Reading substitutions in a minibinder against LSM3B

The target is the Sm-like protein LSM3B: MSGEEEATVREPLDLIRLSLDERIYVKLRSDRELRGKLHAFDQHLNMILGDVEETITTVEIDDETYEEIVRTTKRTIEFLFVRGDGVILVSPPLRTAA

The starting minibinder is: MLVFEGKAFDLDGLRMSENIEVGKEIAKLLLKRAMKKGRDEVTLYFLFPDDDTGELVYVTIIARRRGSHR

Modelled complex:
Amino acid sequence: MSGEEEATVREPLDLIRLSLDERIYVKLRSDRELRGKLHAFDQHLNMILGDVEETITTVEIDDETYEEIVRTTKRTIEFLFVRGDGVILVSPPLRTAA
Amino acid sequence: MLVFEGKAFDLDGLRMSENIEVGKEIAKLLLKRAMKKGRDEVTLYFLFPDDDTGELVYVTIIARRRGSHR
């Protein structure tokens, strides 16, 4: 009955710790998204990622037609170190509800 | 404190130059691991906000096996 053995998710760090060596999703500012294997992290969300797919989305507006042109650029990065101050969101890989 | 390959890094409050020095150390650890797989070079991209604009920028850090030919 002791609460000390209760498995509680108190902070986002507990969820991220469970994702070590798994592919995670990271949303960065400046319309950047990352999917990659989490090699290491700390409490400030500084992270080392591997086999990273980086997606950058830009929107242009044609001055004549006023149409929005959405461009998506993807690239693969072998190893990426990300400072936590650029991170908006970290999510474990999508899981089917059990 | 970020722990990678048995080494701990305190990344709190680092200036850009200090972040780059940490990146060099991380790249060396990555190289050590890659050498076990027969590689002699790794490239680490280091992504952080620019001090002046706040935009995310990349610095490329390359770690090479000592004495290897390119």
């Amino acid at each position: 009955m002791s609460g000390e053995e209760e498995a509680t998710v108190r902070e986002p760090l507990d969820l991220i710790r469970l994702s070590l060596d798994e592919r995670i999703y990271v949303k960065l500012r400046s319309d950047r998204e990352l999917r990659g294997k989490l090699h290491a992290f700390d409490q400030h969300l500084n992270m080392i990622l591997g086999d990273v797919e980086e997606t950058i989305t830009t929107v242009e507006i044609d001055d004549e037609t006023y149409e929005e042109i959405v461009r998506t650029t993807k690239r693969t990065i072998e190893f990426l170190f990300v400072r936590g101050d650029g991170v908006i969101l970290v999510s474990p890989p999508l899981r089917t509800a059990a | 404190m970020l722990v990678f390959e048995g080494k701990a890094f305190d990344l709190d409050g680092l200036r850009m130059s200090e972040n780059i020095e940490v990146g060099k150390e991380i790249a060396k650890l990555l190289l050590k691991r890659a050498m076990k797989k027969g590689r002699d070079e790794v490239t680490l991209y280091f992504l952080f906000p620019d001090d002046d604009t706040g935009e995310l920028v990349y610095v490329t850090i390359i770690a090479r096996r000592r004495g290897s030919h390119r």

All structures and outcomes here are computed, so each verdict reflects a predicted interface and not a measured affinity.

1. Compared with the starting design, our first baseline, does the M1K mutant have better predicted binding? Prediction: No, binding is on a par. The binder's Met1 sits in a loop and only grazes the target's Asp42. Lysine does the same, forming no salt bridge despite its positive charge.

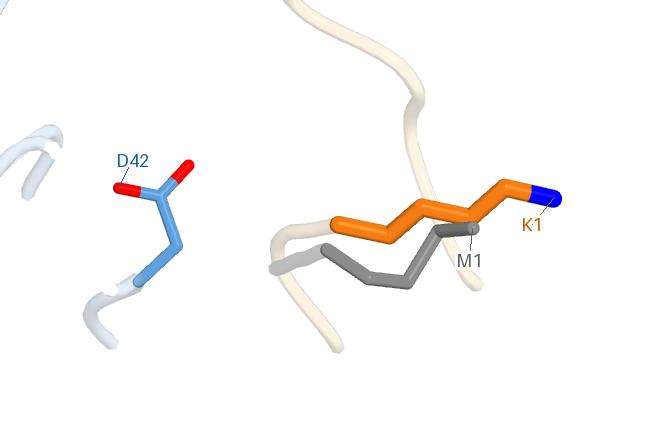
M1K beside the target's Asp42, with the old side chain in gray, the new one in orange and the target in blue. These views use one predicted model apiece and draw its polar contacts as dashes; the text goes by what most predictions agree on, which may be fewer bonds.

2. True or false: F46Y strengthens modelled binding. Prediction: False; binding is essentially unchanged. In the binder's third strand, either ring rests against the target's Phe81 and Arg83. Binder Val22 gains contact with that same phenylalanine, but neither this nor the added hydroxyl brings an evident benefit.

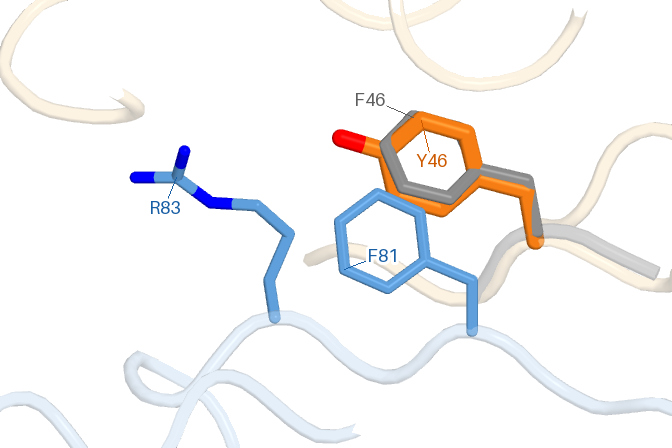
F46Y with the target's Phe81 and Arg83.

3. Before Y45E goes on an order sheet, is it expected to hurt binding? Prediction: No, it helps. Like tyrosine, Glu45 in the binder's third strand packs against the target's Ile77 and makes backbone hydrogen bonds with its Phe79 and Phe81. The carboxylate adds a salt bridge to target Arg75. Binder Thr43 also gains a backbone bond to target Phe79, while binder Tyr58 loses contact with target Leu80. The charge pair and longer strand pairing plausibly explain the gain, and this mutant becomes the baseline.

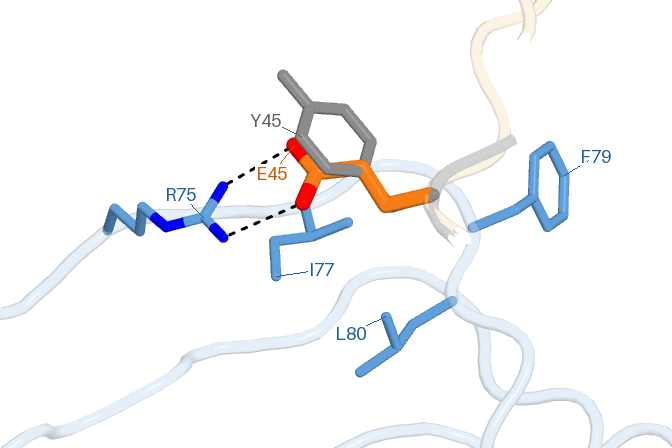
Y45E with the target's Arg75, Ile77, Phe79 and Leu80.

4. Does F48L improve computed binding over the new baseline? Prediction: No, the two are about level. Leucine at this third-strand position keeps the packing against target Arg83, so an aromatic ring seems unnecessary. Elsewhere, some contacts form and others lapse, including the backbone bond from binder Leu47 to target Arg83. The substitution is not carried forward.

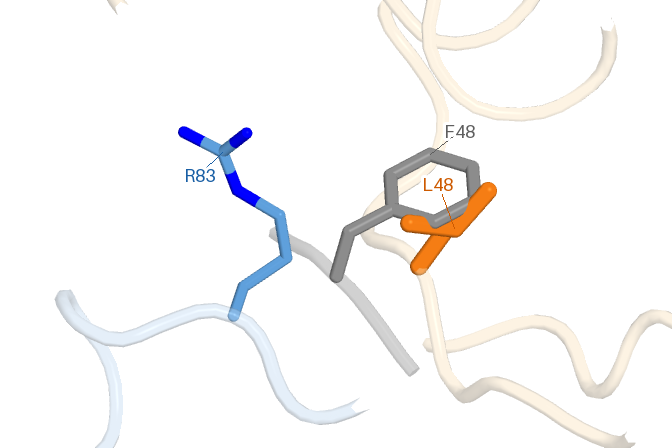
F48L with the target's Arg83.

5. True or false: G54D tightens predicted binding. Prediction: False; it stays about the same. Gly54, in the binder's fourth strand, has a backbone hydrogen bond to target Arg29. Aspartate replaces this with a salt bridge to the same residue, apparently an even trade.

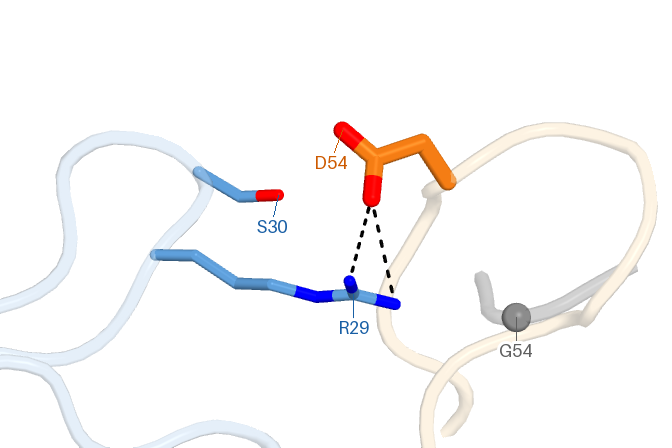
G54D with the target's Arg29 and Ser30, the old binder laid onto the new pose.

6. Would ordering T43W mean a loss in expected binding? Prediction: Yes, binding suffers. Threonine and tryptophan both make backbone hydrogen bonds from the binder's third strand to the target's Glu78 and Phe79, so the contacts do not explain the decline. One possibility is that the small, beta-branched threonine supports the strand better.

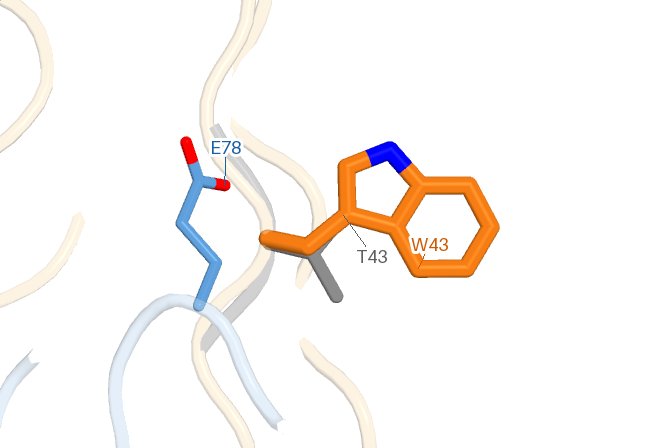
T43W with the target's Glu78.

7. Against the baseline, is the E41A mutant predicted to bind better? Prediction: No, binding is comparable. The binder's Glu41, in the third strand, hardly reaches target Glu78, and alanine is similarly peripheral. Removing the negative charge brings no evident reward, and binder Gly54 loses its hydrogen bond to target Arg29.

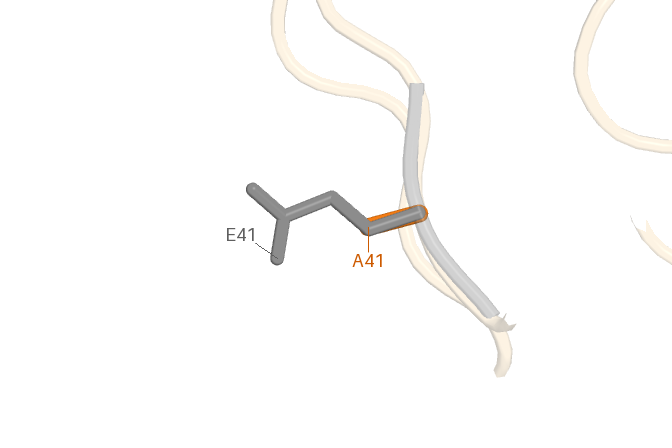
E41A, with no target residue close enough to be drawn.

8. True or false: E45P strengthens computed binding. Prediction: False; binding gets weaker. Proline packs against the target's Ile77 and Leu80 and keeps the backbone bond to its Phe81, but loses the salt bridge to Arg75 and the backbone bond to Phe79. Binder Val42 and Thr43 also lose their hold on the target's Glu78–Phe79 stretch. Proline has no amide hydrogen to donate, so it probably loosens the pairing between binder and target strands.

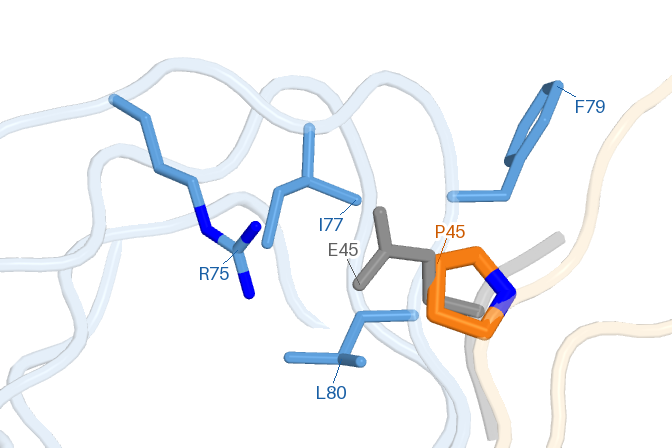
E45P with the target's Arg75, Ile77, Phe79 and Leu80.

9. Before L44W is ordered, should we expect it to harm binding? Prediction: Yes, binding suffers badly. Leu44, in the binder's third strand, lies against the target's Phe79 and Leu80. With tryptophan, the binder cannot be placed reliably on the target, so its new contacts are unknown. The large indole may simply not fit.

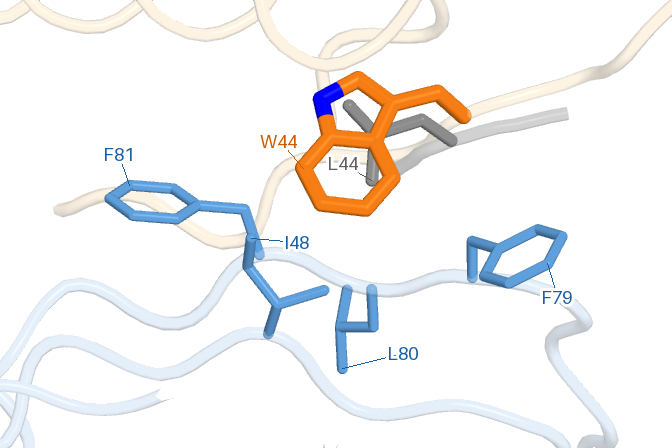
L44W with the target's Ile48, Phe79, Leu80 and Phe81.

10. Does combining I26K, R39K and E45D improve on the baseline's predicted binding? Prediction: No, binding declines sharply. In the baseline, Ile26 in the binder's first helix packs against target Ile48 and Phe81, while binder Arg39, in a loop, and Glu45 form salt bridges with target Glu78 and Arg75, respectively. The mutant yields no trustworthy model of the complex. Lysine in a hydrophobic patch is a reasonable suspect, but the three effects cannot be separated.

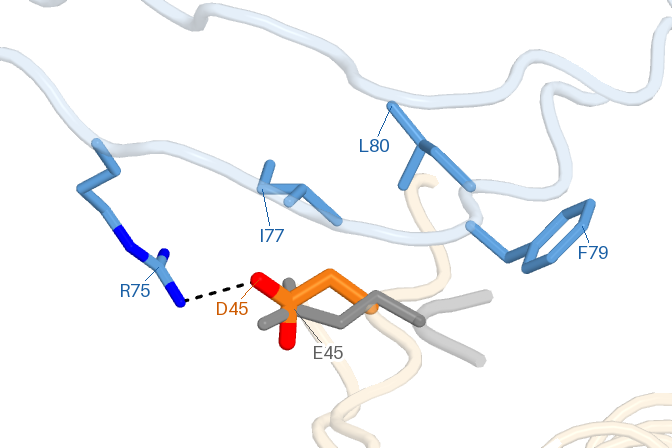
E45D with the target's Arg75, Ile77, Phe79 and Leu80.

11. True or false: L30D improves modelled binding. Prediction: False; binding gets much weaker. Leu30, in the binder's first helix, rests on target Phe79. Aspartate still touches that ring, but probably pays heavily for shedding water beside a nonpolar surface. Binder Val42 also loses its packing there, and binder Thr43 loses its backbone bonds to target Glu78 and Phe79.

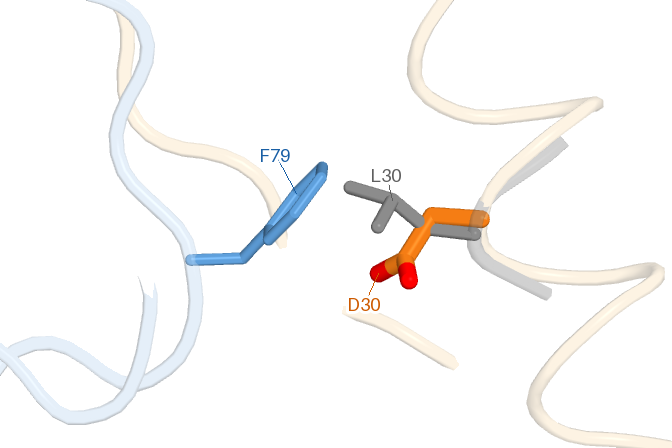
L30D with the target's Phe79.

12. If F4Y goes into the order, does predicted binding pay a price? Prediction: No, it is essentially neutral. In the baseline, Phe4 in the binder's first strand contacts target Ala40 and Ile48. Tyrosine keeps both and also reaches target His39. Meanwhile, binder Arg33 comes near the similarly charged target Lys37, which might offset any gain.

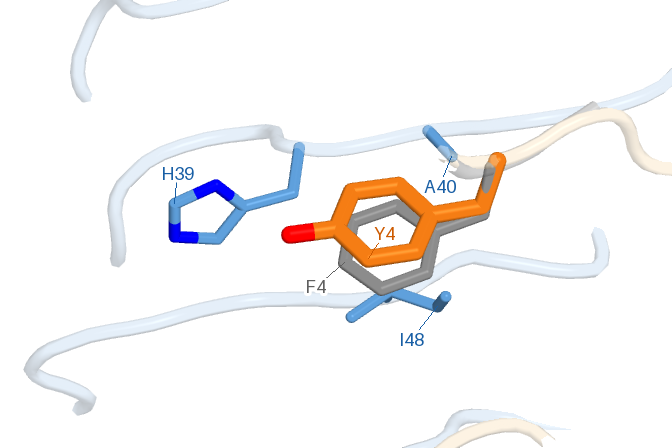
F4Y with the target's His39, Ala40 and Ile48.

13. Relative to the baseline, does L2Y raise computed binding strength? Prediction: No, binding declines. Leu2, in the binder's first strand, nestles among the target's Ala40, Phe41, Asp42, Asn46 and Ile48. Tyrosine retains these and adds target Phe81. Binder Leu47, Pro49 and Gly54 lose contacts, but the same losses accompany the neutral F48L, so they are not a sufficient explanation. The larger ring may fit less comfortably despite touching more.

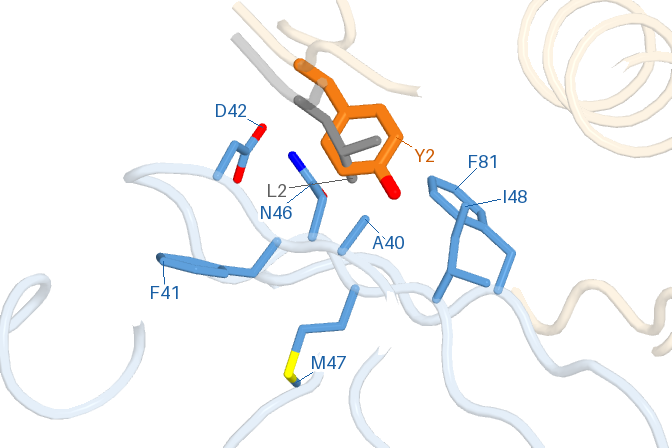
L2Y with the target's Ala40, Phe41, Asp42, Asn46, Met47, Ile48 and Phe81.

14. True or false: N19E, E45Y and L56Y together strengthen predicted binding. Prediction: False; binding weakens. In the binder's first helix, Glu19 turns a hydrogen bond with target Arg83 into a salt bridge. In its fourth strand, Tyr56 packs against target Leu28, Arg29, Ser30 and Arg32, a surface that leucine only skims. However, Tyr45 gives up the salt bridge to target Arg75, and binder Leu11 and Leu47 lose backbone bonds to target Arg83. The losses may outweigh the gains, though no single substitution can be blamed.

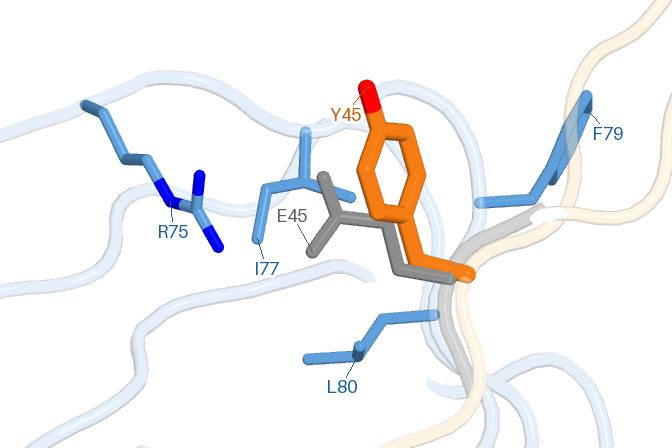
E45Y with the target's Arg75, Ile77, Phe79 and Leu80.

15. Before we order G54Q, is it predicted to damage binding? Prediction: No, it makes little difference. Glutamine only brushes target Arg29, without the backbone hydrogen bond that glycine makes. Together with G54D, this suggests a tolerant position at the edge of the interface.

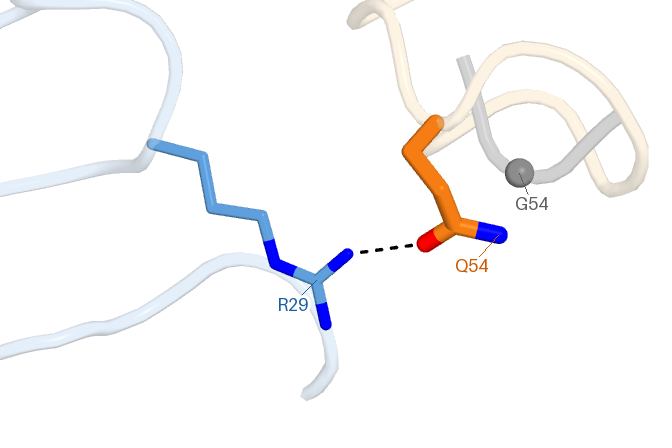
G54Q with the target's Arg29.

16. Does the mutant with E45I, F46M and F48L have better predicted binding than the baseline? Prediction: Yes, binding improves greatly. All three substitutions lie in the binder's third strand. Ile45 gives up the salt bridge to target Arg75 but packs against target Leu80 as well as Ile77, keeping the backbone bonds to Phe79 and Phe81. Met46 preserves contact with target Phe81, and Leu48 now touches that ring as well as Arg83. Binder Thr43 and Leu47 lose some backbone pairing, and Pro49 leaves target Asp85. A strand-favoring isoleucine and better-fitting nonpolar neighbors may more than compensate. F48L alone is neutral and the other two are not tested separately, so the credit belongs to the combination, which becomes the baseline.

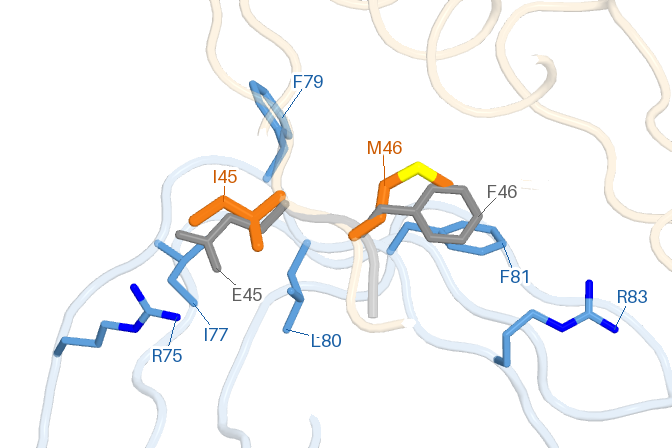
E45I and F46M with the target's Arg75, Ile77, Phe79, Leu80, Phe81 and Arg83.

The best design overall differs from the start by Y45I, F46M and F48L. Its predicted binding is far better, and its interface is modelled with confidence.

Its sequence is: MLVFEGKAFDLDGLRMSENIEVGKEIAKLLLKRAMKKGRDEVTLIMLLPDDDTGELVYVTIIARRRGSHR

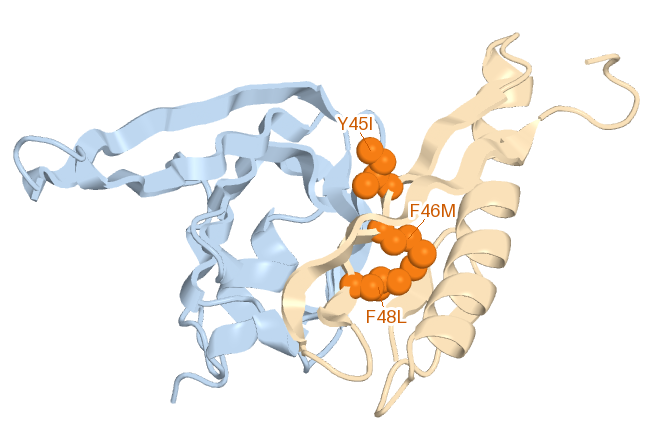
The whole final complex, with the target in pale blue, the binder in pale orange and the side chains that differ from the start as orange spheres.

The predictions favor a binder whose third strand pairs with the target around Phe79 and Phe81, through the backbone of binder positions 45 and 47. Nonpolar side chains surround this pairing. Binder Leu30, Val42 and Leu44 cover target Phe79, while binder Leu11, Ile26, Met46 and Leu48 gather around target Phe81. Binder Leu2 and an aromatic ring at position 4 cover the target's Ala40 and Ile48. Hydrogen bonds from binder Asn19 to target Arg83, and from binder Tyr58 to target Arg32 and Glu54, add polar contacts, although neither residue is varied alone.

At binder position 45, glutamate is favored over tyrosine, yet its salt bridge is dispensable: the best prediction has isoleucine there, alongside Met46 and Leu48. The substitutions tried at peripheral positions 1, 41 and 54 change little. The predictions argue against proline within the paired strand, a negative charge at position 30, tryptophan at 43 or 44, and tyrosine at 2. On this surface, a well-fitting nonpolar side chain appears to be worth more than a larger one.